Biochemist: The target is PTS lactose/cellobiose transporter subunit IIA: METNSVLDEEYLMNLLCQAGAAKSAAMDAIFKAREGSHSEALHQLQISDEIFKEVHKCQTELISMDEGKGKIQMTLILTHIQDHIMNGMLCKEIATELVELYRQCKEKQNA

The starting antibody Fv, numbered sequentially along each chain, is: VH: QVQLLESGAELARPGASVKLSCKASGYSIKLYSMQWVRQRPGQGLEWIGAIPIVVEGARYSQKFKGKATLTADTSSSTASMQLSSLASEDSAVYYCARTLGKDDYWGQGTSVTVSS VL: DIQMTQSPSSLSASLGGKVTITCKANQDIGDDLAWYQHKPGKGPRLLIYYASRLKSGISSRFSGSGSGRDYSFSISNLEPEDAATYYCLQDYSLPWTFGGGTKLEIK

Structure prediction before any mutation:
């Protein structure tokens, strides 16, 4: 009989920090686009995207380890981390659209 | 600054075992997967296995199950690979690496020579 | 396991020219593909990650494209130091898999 696994605290804190960094990059992309710095905005979106790709691979490993049977102990911190990841991913998707919107607005102003 | 420093060259007899080490500096090894790759003379690169961050135990390519055993010691920041039941086809250069996405950190390679 | 079929296995090309190398996966791996350069006596060096993204510090003469199952890697304006063996790597799922390699010679 397998027991519930408790994930290492340092690993969990790093994952939370990565989700936060990716969200901050997405928010900064919006700010850069509003300033008219489109190439810097795209760079920040790329940073956000790359962090979330790595975070997603970590989530995939957690799902594999859990086997759909609850082998990983769900703690409040793990739940909190999943919320931050999902919130940040949504933020990145919206930021992507806002960056493009600001680009189009700046083009109309210069046209 | 991330650096991976591998142990020195190994000379072994057939049937023996060797343990290769990879000391990581500039980061905590429990935060990132460590990959192991080899290249036999005149052959391409072969992925051996990895210690993923979140899961218990290592993952191996099918070819290296039973041949390689991967471990990590976070207190010494050292990843290790033990190769057992050595044969002439195990003569190769062995690399440790931290490579996901844009990460591109490789050890310098450890030569293993198996001869009688 | 995911299989990566890399072609051609070797190439010979002139300075200033352009070469293209391909990799094909036996299943969809999205953009989880990297291209490495490997020279004798040195460790592999990442050139392209996520199929098309150029690693910081790598010349823009290197490029990658593709998604799903079919990927291409190109080197333009060939230089003598480009002589090496090039590999694709899928990092979509464990176990990760290298292509068979392409040895590039500059004549």
């Amino acid at each position: 009989m397998e027991t519930n696994s408790v994930l290492d605290e340092e690993y969990l804190m790093n994952l939370l920090c990565q989700a936060g960094a990716a969200k901050s990059a997405a928010m900064d992309a919006i700010f850069k686009a509003r300033e008219g710095s489109h190439s810097e905005a795209l760079h920040q979106l790329q940073i956000s995207d790359e962090i979330f790709k790595e975070v997603h691979k970590c989530q995939t490993e957690l799902i594999s380890m859990d086997e759909g049977k609850g082998k990983i102990q769900m703690t409040l911190i793990l739940t909190h981390i999943q919320d931050h990841i999902m919130n940040g991913m949504l933020c990145k998707e919206i930021a992507t659209e806002l960056v493009e919107l600001y680009r189009q607005c700046k083009e109309k102003q210069n046209a | 600054q991330v650096q991976l420093l591998e142990s020195g060259a190994e000379l072994a007899r057939p049937g023996a075992s060797v343990k290769l080490s990879c000391k990581a500096s500039g980061y905590s090894i429990k935060l990132y997967s460590m990959q192991w790759v080899r290249q036999r003379p005149g052959q391409g690169l072969e992925w051996i296995g990895a210690i993923p961050i979140v899961v218990e135990g290592a993952r191996y390519s099918q070819k290296f199950k039973g041949k390689a055993t991967l471990t990590a010691d976070t207190s010494s920041s050292t990843a290790s690979m033990q190769l057992s039941s050595l044969a002439s086809e195990d003569s190769a250069v062995y690399y440790c690496a931290r490579t996901l996405g844009k990460d591109d950190y490789w050890g310098q390679g450890t030569s293993v020579t198996v001869s009688s | 396991d995911i299989q990566m079929t890399q072609s051609p296995s070797s190439l010979s090309a002139s300075l200033g020219g352009k070469v293209t190398i391909t990799c094909k996966a036996n299943q969809d791996i999205g953009d989880d593909l990297a291209w490495y350069q490997h020279k004798p006596g040195k460790g592999p060096r990442l050139l392209i990650y996520y199929a098309s993204r150029l690693k910081s510090g790598i010349s823009s003469r290197f490029s990658g494209s593709g998604s799903g199952r079919d990927y291409s890697f190109s080197i333009s304006n060939l230089e003598p130091e480009d002589a090496a063996t090039y590999y694709c790597l899928q990092d979509y799922s464990l176990p990760w898999t290298f292509g068979g390699g392409t040895k590039l010679e500059i004549k």

What does the site look like?

Structural biologist: It is mostly helical and highly charged, with nonpolar patches around target Y11 and M65. Heavy-chain K30 pairs with target D8 and E10, heavy-chain K102 and light-chain R53 with target E50, and light-chain D32 and D91 with target K57. All structures and binding changes here are computed, and none is confirmed by experiment.

Biochemist: What does heavy-chain E56N+D103N do?

Structural biologist: The predicted effect is positive, so this becomes the parent, the design that further substitutions build on. Position 56 in CDR-H2 makes no stable contact either way, while N103 in CDR-H3 now grazes target E54. Removing two negative charges near an acidic surface may help, despite lost contacts with target E10 and Y11, but neither substitution can be credited alone.

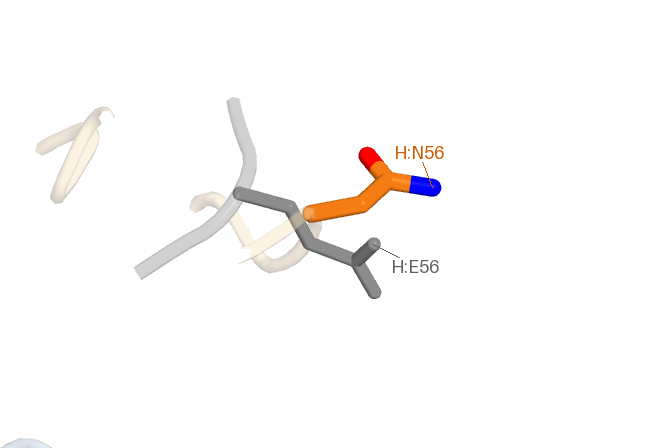
Heavy-chain E56N, old side chain gray and new orange, with no target residue (blue in close-ups) near enough to draw. The close-ups each come from a single predicted structure, whose polar contacts are dashed; some don't hold up in repeat predictions, and the text doesn't count them.

Biochemist: And heavy-chain P52L?

Structural biologist: Computed binding goes up, and leucine is kept. Proline at this CDR-H2 position rests against target E61 and M65; leucine holds both and also reaches L62. A branched aliphatic side chain probably fills this partly nonpolar patch better than proline's compact ring.

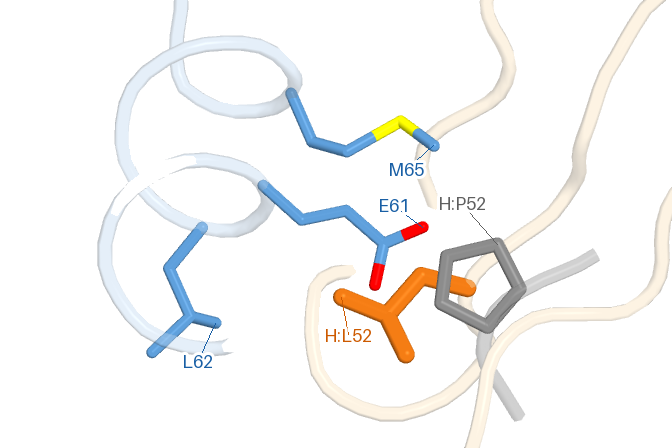
Heavy-chain P52L with target E61, L62 and M65.

Biochemist: What about heavy-chain S28V+S33P+G57A with light-chain Y49R?

Structural biologist: That is expected to be a much weaker binder, so the parent stays. In CDR-H1, proline cannot replace serine's hydrogen bond to target E61. The light-chain framework arginine gives up tyrosine's hydrogen bond to target E50, and heavy-chain K102 loses its salt bridge there too. New packing by the valine on target E10 and the alanine on target M1 and M65 apparently cannot compensate. No single culprit is isolated.

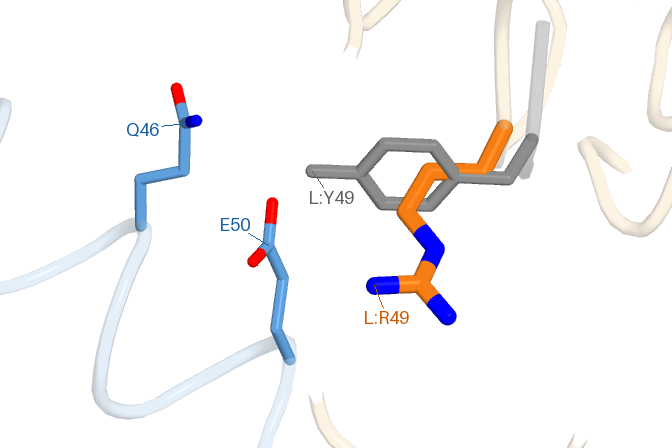
Light-chain Y49R with target Q46 and E50.

Biochemist: How does heavy-chain Y32L fare?

Structural biologist: It is predicted to bind more weakly and is dropped. This CDR-H1 residue trades faint contacts with target N14 and Q18 for equally faint ones with C58 and E61, while heavy-chain K30 stops packing against target E10. Such small shifts do not clearly explain the result.

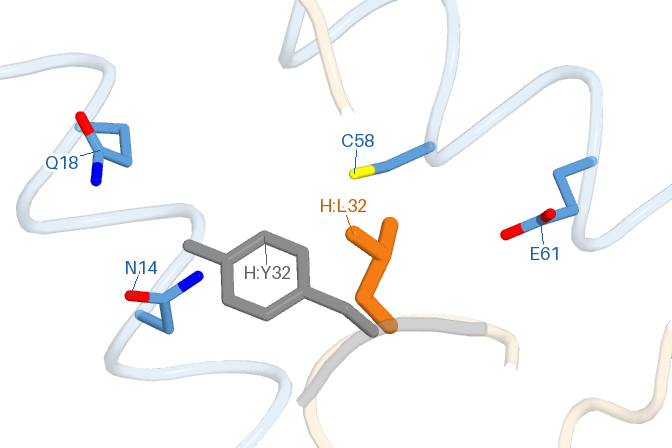
Heavy-chain Y32L with target N14, Q18, C58 and E61.

Biochemist: And heavy-chain S28D+R59K?

Structural biologist: Computed binding is essentially unchanged, and the parent stands. The aspartate brings a negative charge close to target E10. In CDR-H2, lysine replaces arginine's hydrogen bond to target S64 and packing against M65 with a salt bridge to target E67. The effects may cancel, or both may be small.

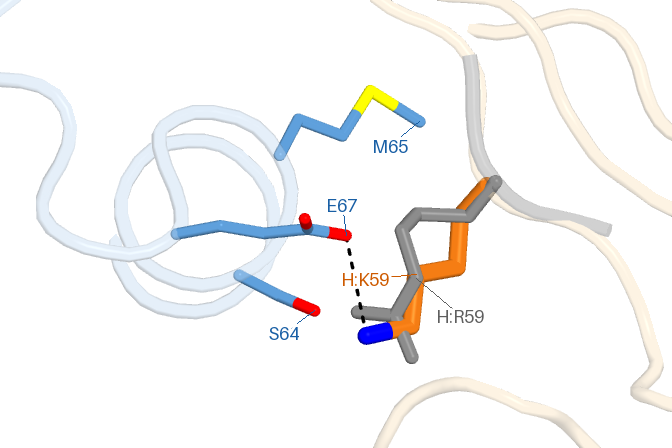
Heavy-chain R59K with target S64, M65 and E67.

Biochemist: What happens with light-chain Y92W?

Structural biologist: The predicted effect is neutral, so tyrosine stays. Either ring in CDR-L3 only brushes target K57, and the larger one finds nothing extra to hold.

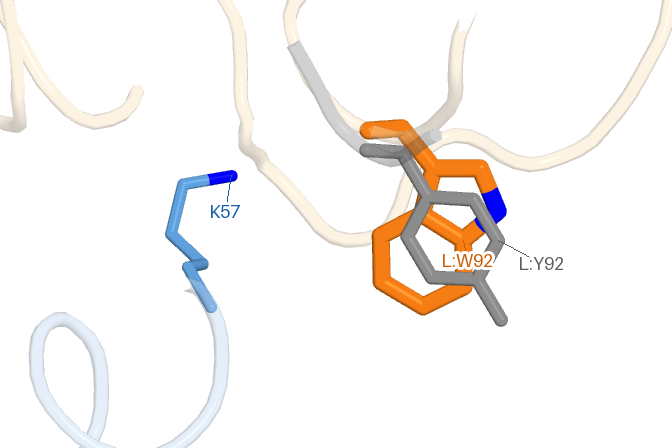
Light-chain Y92W with target K57.

Biochemist: What about heavy-chain V55I+R59K+T99V+L100Y?

Structural biologist: This step is expected to enhance affinity, and all four substitutions enter the parent. In CDR-H2, isoleucine adds target L62 to valine's contacts with M65 and I72. In CDR-H3, tyrosine keeps leucine's packing against target E54 and K57, extends to C58 and E61, and hydrogen-bonds to E61. Heavy-chain N103 also gains a hydrogen bond to target E54. The new lysine only skims the target and V99 makes no lasting contact, so fuller packing at 55 and 100 is the likely explanation, though neither is isolated.

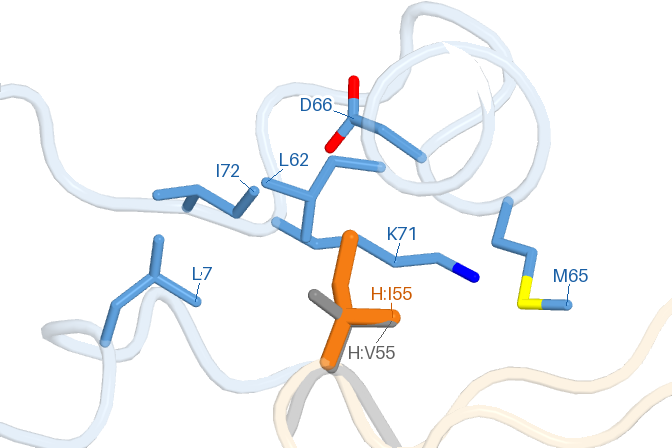
Heavy-chain V55I with target L7, L62, M65, D66, K71 and I72.

Biochemist: And heavy-chain L52P+I55V+K59R+N103D?

Structural biologist: Computed binding goes down, so these reversions are discarded. Proline and valine give up much of the packing on target L62, M65 and I72, and aspartate loses asparagine's hydrogen bond to target E54. Arginine regains its bond to target S64, apparently too little in return. This fits a role for the nonpolar patch without proving it.

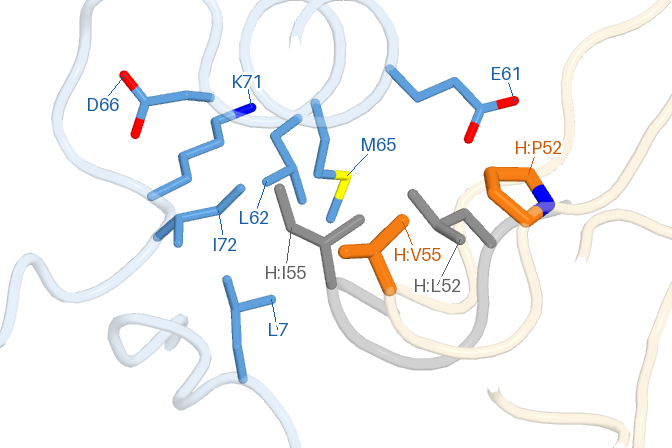
Heavy-chain L52P+I55V with target residues including E61, L62, M65 and I72.

Biochemist: How about heavy-chain S28E with light-chain Y50L?

Structural biologist: The predicted effect is negative, and the parent is retained. The CDR-L2 tyrosine spans target E50, K53 and K57, whereas leucine reaches only K53. Heavy-chain position 28 stays marginal, but heavy-chain Y32 loses a hydrogen bond that it makes to target N14 in the current parent. Either loss could matter.

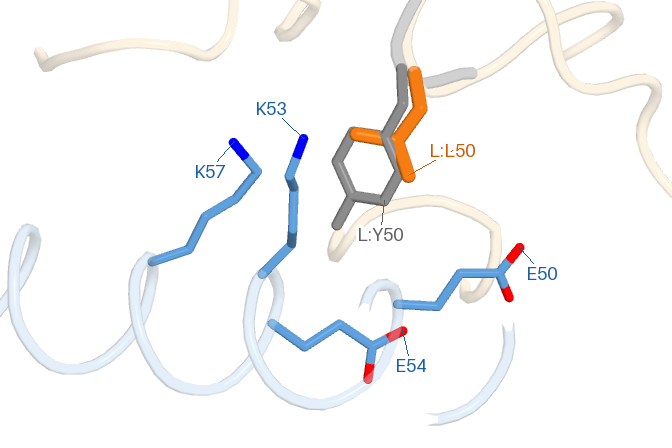
Light-chain Y50L with target E50, K53, E54 and K57.

Biochemist: And light-chain Y49V?

Structural biologist: Predicted binding holds about level, and the substitution is not adopted. Valine loses tyrosine's packing and hydrogen bond with target E50, while light-chain L94 gains packing against target M65. That hydrogen bond seems dispensable, perhaps because target E50 has other partners.

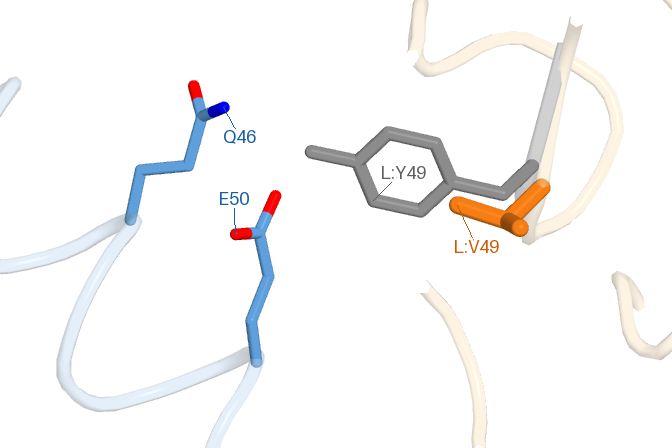
Light-chain Y49V with target Q46 and E50.

Biochemist: What does heavy-chain K30S+Y100D do?

Structural biologist: It is expected to reduce affinity and is set aside. Serine forfeits lysine's salt bridges to target D8 and E10. Aspartate replaces tyrosine's broad contact with a negative charge beside target E54, which also loses its hydrogen bond from heavy-chain N103. Both substitutions look poorly matched to acidic neighbors, though their shares cannot be separated.

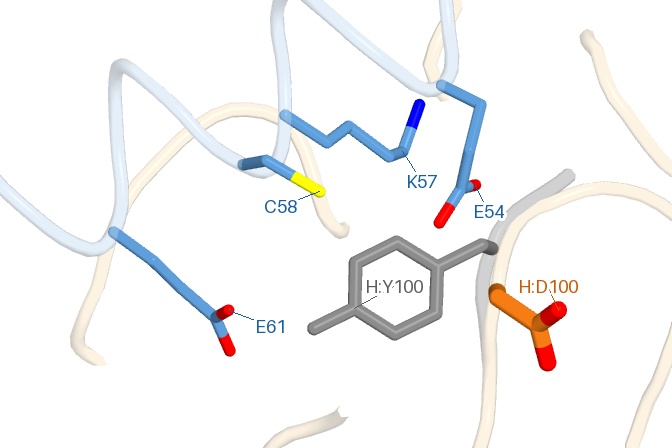
Heavy-chain Y100D with target E54, K57, C58 and E61.

Biochemist: And heavy-chain S28F+Y32L+I55T with light-chain Y50W?

Structural biologist: Computed binding goes down sharply, leaving the parent in place. Polar threonine keeps target I72 but loses L62 and M65. Leucine exchanges the hydrogen bond to target N14 for packing against C58, and phenylalanine finds no stable partner. Tryptophan still covers target E50 and K53, but meets E54 instead of K57. Thinner nonpolar packing is one plausible cause among several.

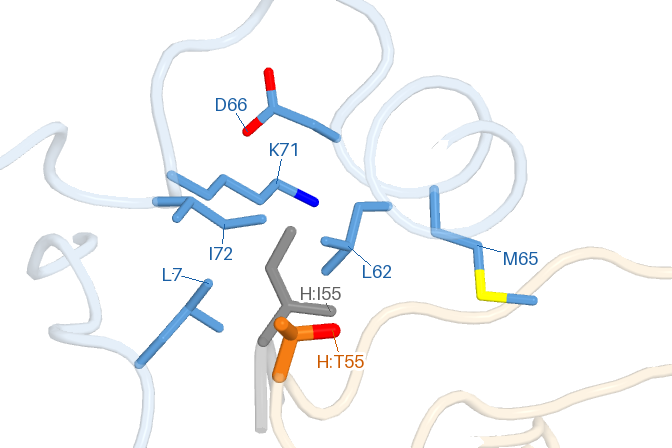
Heavy-chain I55T with target L7, L62, M65, D66, K71 and I72.

Biochemist: What about heavy-chain Y32G+I55V+K102R with light-chain D91G?

Structural biologist: This is expected to be a weaker binder and is not carried forward. The heavy-chain glycine loses the hydrogen bond to target N14, and valine falls short of target L62. The CDR-L3 glycine keeps a backbone hydrogen bond to target K57 but has no carboxylate for the salt bridge. Arginine preserves the pairing with target E50, so the cost probably lies among the other three.

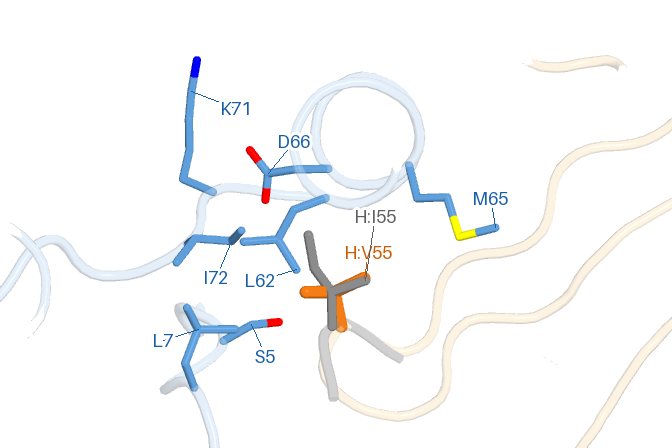
Heavy-chain I55V with target residues including L62, M65 and I72.

Biochemist: How does heavy-chain V54L fare?

Structural biologist: The predicted effect is negative, so valine remains. Both residues sit against target L7 and Y11, but with leucine, heavy-chain L31 and Y32 lose contacts with target N14, and heavy-chain L52 loses target E61. Extra bulk in CDR-H2 may nudge its neighbors out of position.

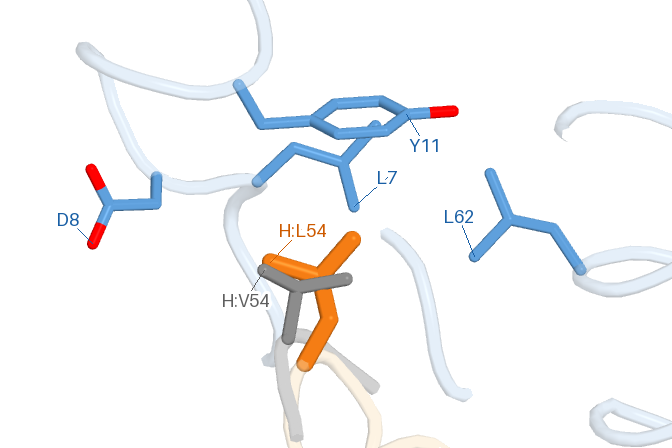
Heavy-chain V54L with target L7, D8, Y11 and L62.

Biochemist: And heavy-chain G101N with light-chain L94F?

Structural biologist: Expected affinity is about the same, and neither is kept. The CDR-H3 asparagine packs against target K57, and the CDR-L3 phenylalanine against target E61 and M65, where their predecessors made only glancing contacts. However, light-chain Y50 loses target E50 and K57, so gains and losses may offset each other.

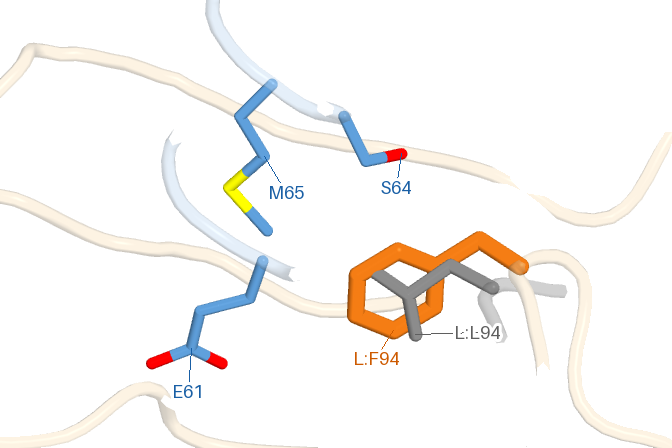
Light-chain L94F with target E61, S64 and M65.

Biochemist: What happens with light-chain Y50D?

Structural biologist: It is predicted to bind more weakly, and tyrosine stays. Aspartate might seem suited to target K53 and K57, yet it hardly reaches them and forms no salt bridge. The ring's packing disappears, as does the backbone hydrogen bond between light-chain D91 and target K57. Broad coverage appears more useful here than opposite charge.

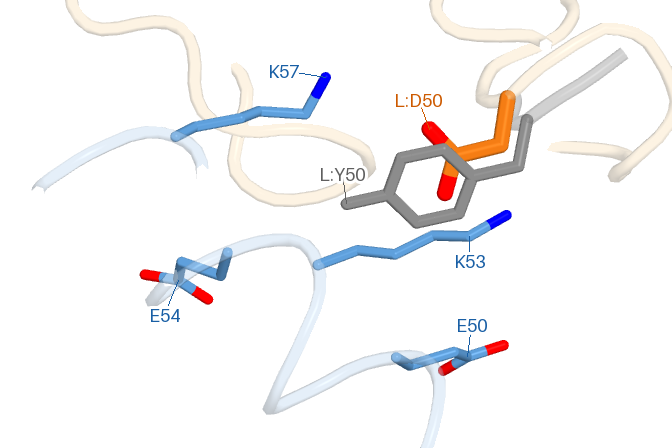
Light-chain Y50D with target E50, K53, E54 and K57.

Biochemist: And heavy-chain L52I?

Structural biologist: Computed binding hardly moves, so leucine is retained. Isoleucine keeps target E61 and M65 but misses L62, while heavy-chain K59 gains packing against target M65. Either aliphatic shape seems adequate, perhaps because heavy-chain I55 also covers target L62.

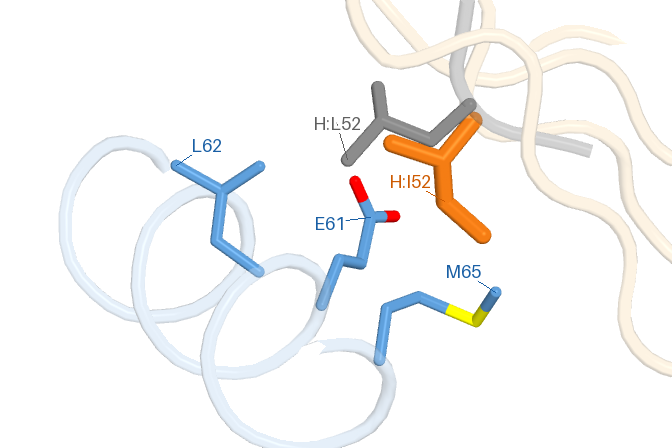
Heavy-chain L52I with target E61, L62 and M65.

Biochemist: What about heavy-chain L31F+S33N+Q35G+L52I?

Structural biologist: The predicted effect is strongly negative, and the parent stands. In CDR-H1, phenylalanine keeps leucine's contacts with target E10, Y11 and N14, asparagine keeps the hydrogen bond to target E61, and glycine loses only a faint touch there. Elsewhere, heavy-chain Y32 loses its bond to target N14, and heavy-chain Y100 loses target K57 and its bond to E61, bonding to Q18 instead. Since L52I alone is neutral, the CDR-H1 substitutions probably disturb the surrounding loops.

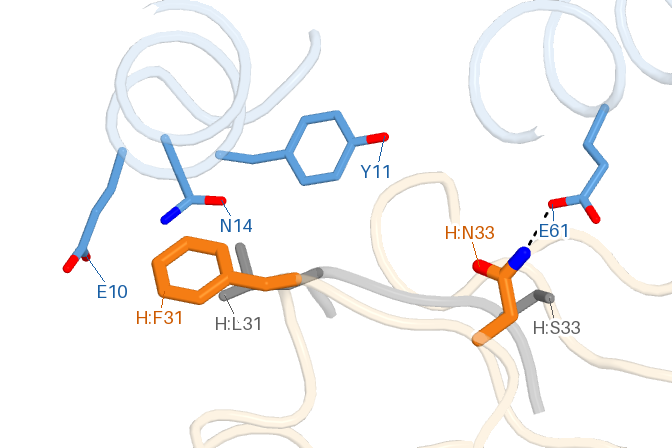
Heavy-chain L31F+S33N with target E10, Y11, N14 and E61.

Biochemist: Which design comes out best overall?

Structural biologist: The one carrying heavy-chain P52L+V55I+E56N+R59K+T99V+L100Y+D103N, with the light chain unchanged. It is predicted to bind far more tightly than the start, with moderate confidence in the modelled interface.

Its sequence is: VH: QVQLLESGAELARPGASVKLSCKASGYSIKLYSMQWVRQRPGQGLEWIGAILIVINGAKYSQKFKGKATLTADTSSSTASMQLSSLASEDSAVYYCARVYGKNDYWGQGTSVTVSS VL: DIQMTQSPSSLSASLGGKVTITCKANQDIGDDLAWYQHKPGKGPRLLIYYASRLKSGISSRFSGSGSGRDYSFSISNLEPEDAATYYCLQDYSLPWTFGGGTKLEIK

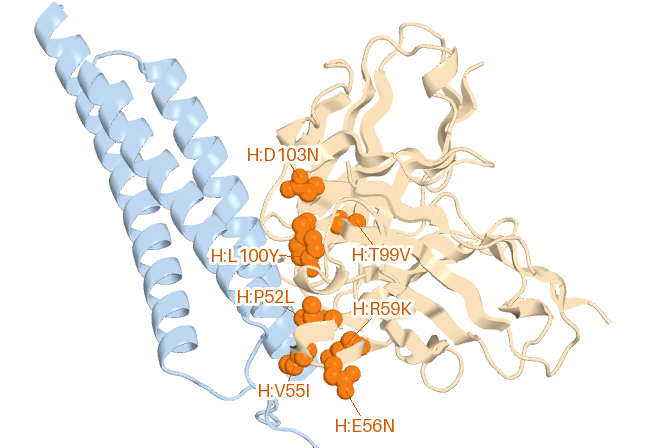
The whole final complex, target pale blue and binder pale orange, with side chains that differ from the start as orange spheres.

Biochemist: So what does this target want from a binder?

Structural biologist: The predictions favor close packing flanked by matched charges. In CDR-H2, that means leucine or isoleucine at heavy-chain 52 and isoleucine at 55 against the patch around target M65, with compact valine at 54 beside target L7 and Y11. Tyrosines at heavy-chain 100 and light-chain 50 cover the helix from target E50 to E61.

Around these, the predictions favor keeping heavy-chain L31 against target Y11, and hydrogen bonds from heavy-chain Y32, S33 and N103 to target N14, E61 and E54, respectively. Positive side chains belong at heavy-chain 30 and 102 and light-chain 53, facing target acids, and aspartates at light-chain 32 and 91, facing target K57. Several of these preferences rest only on modelled contacts or combined substitutions.

The predictions argue against acids at heavy-chain 100 or light-chain 50, proline at heavy-chain 52, a smaller or polar residue at 55, extra bulk at 54, and replacing heavy-chain Y32 or remodelling its loop in several places at once.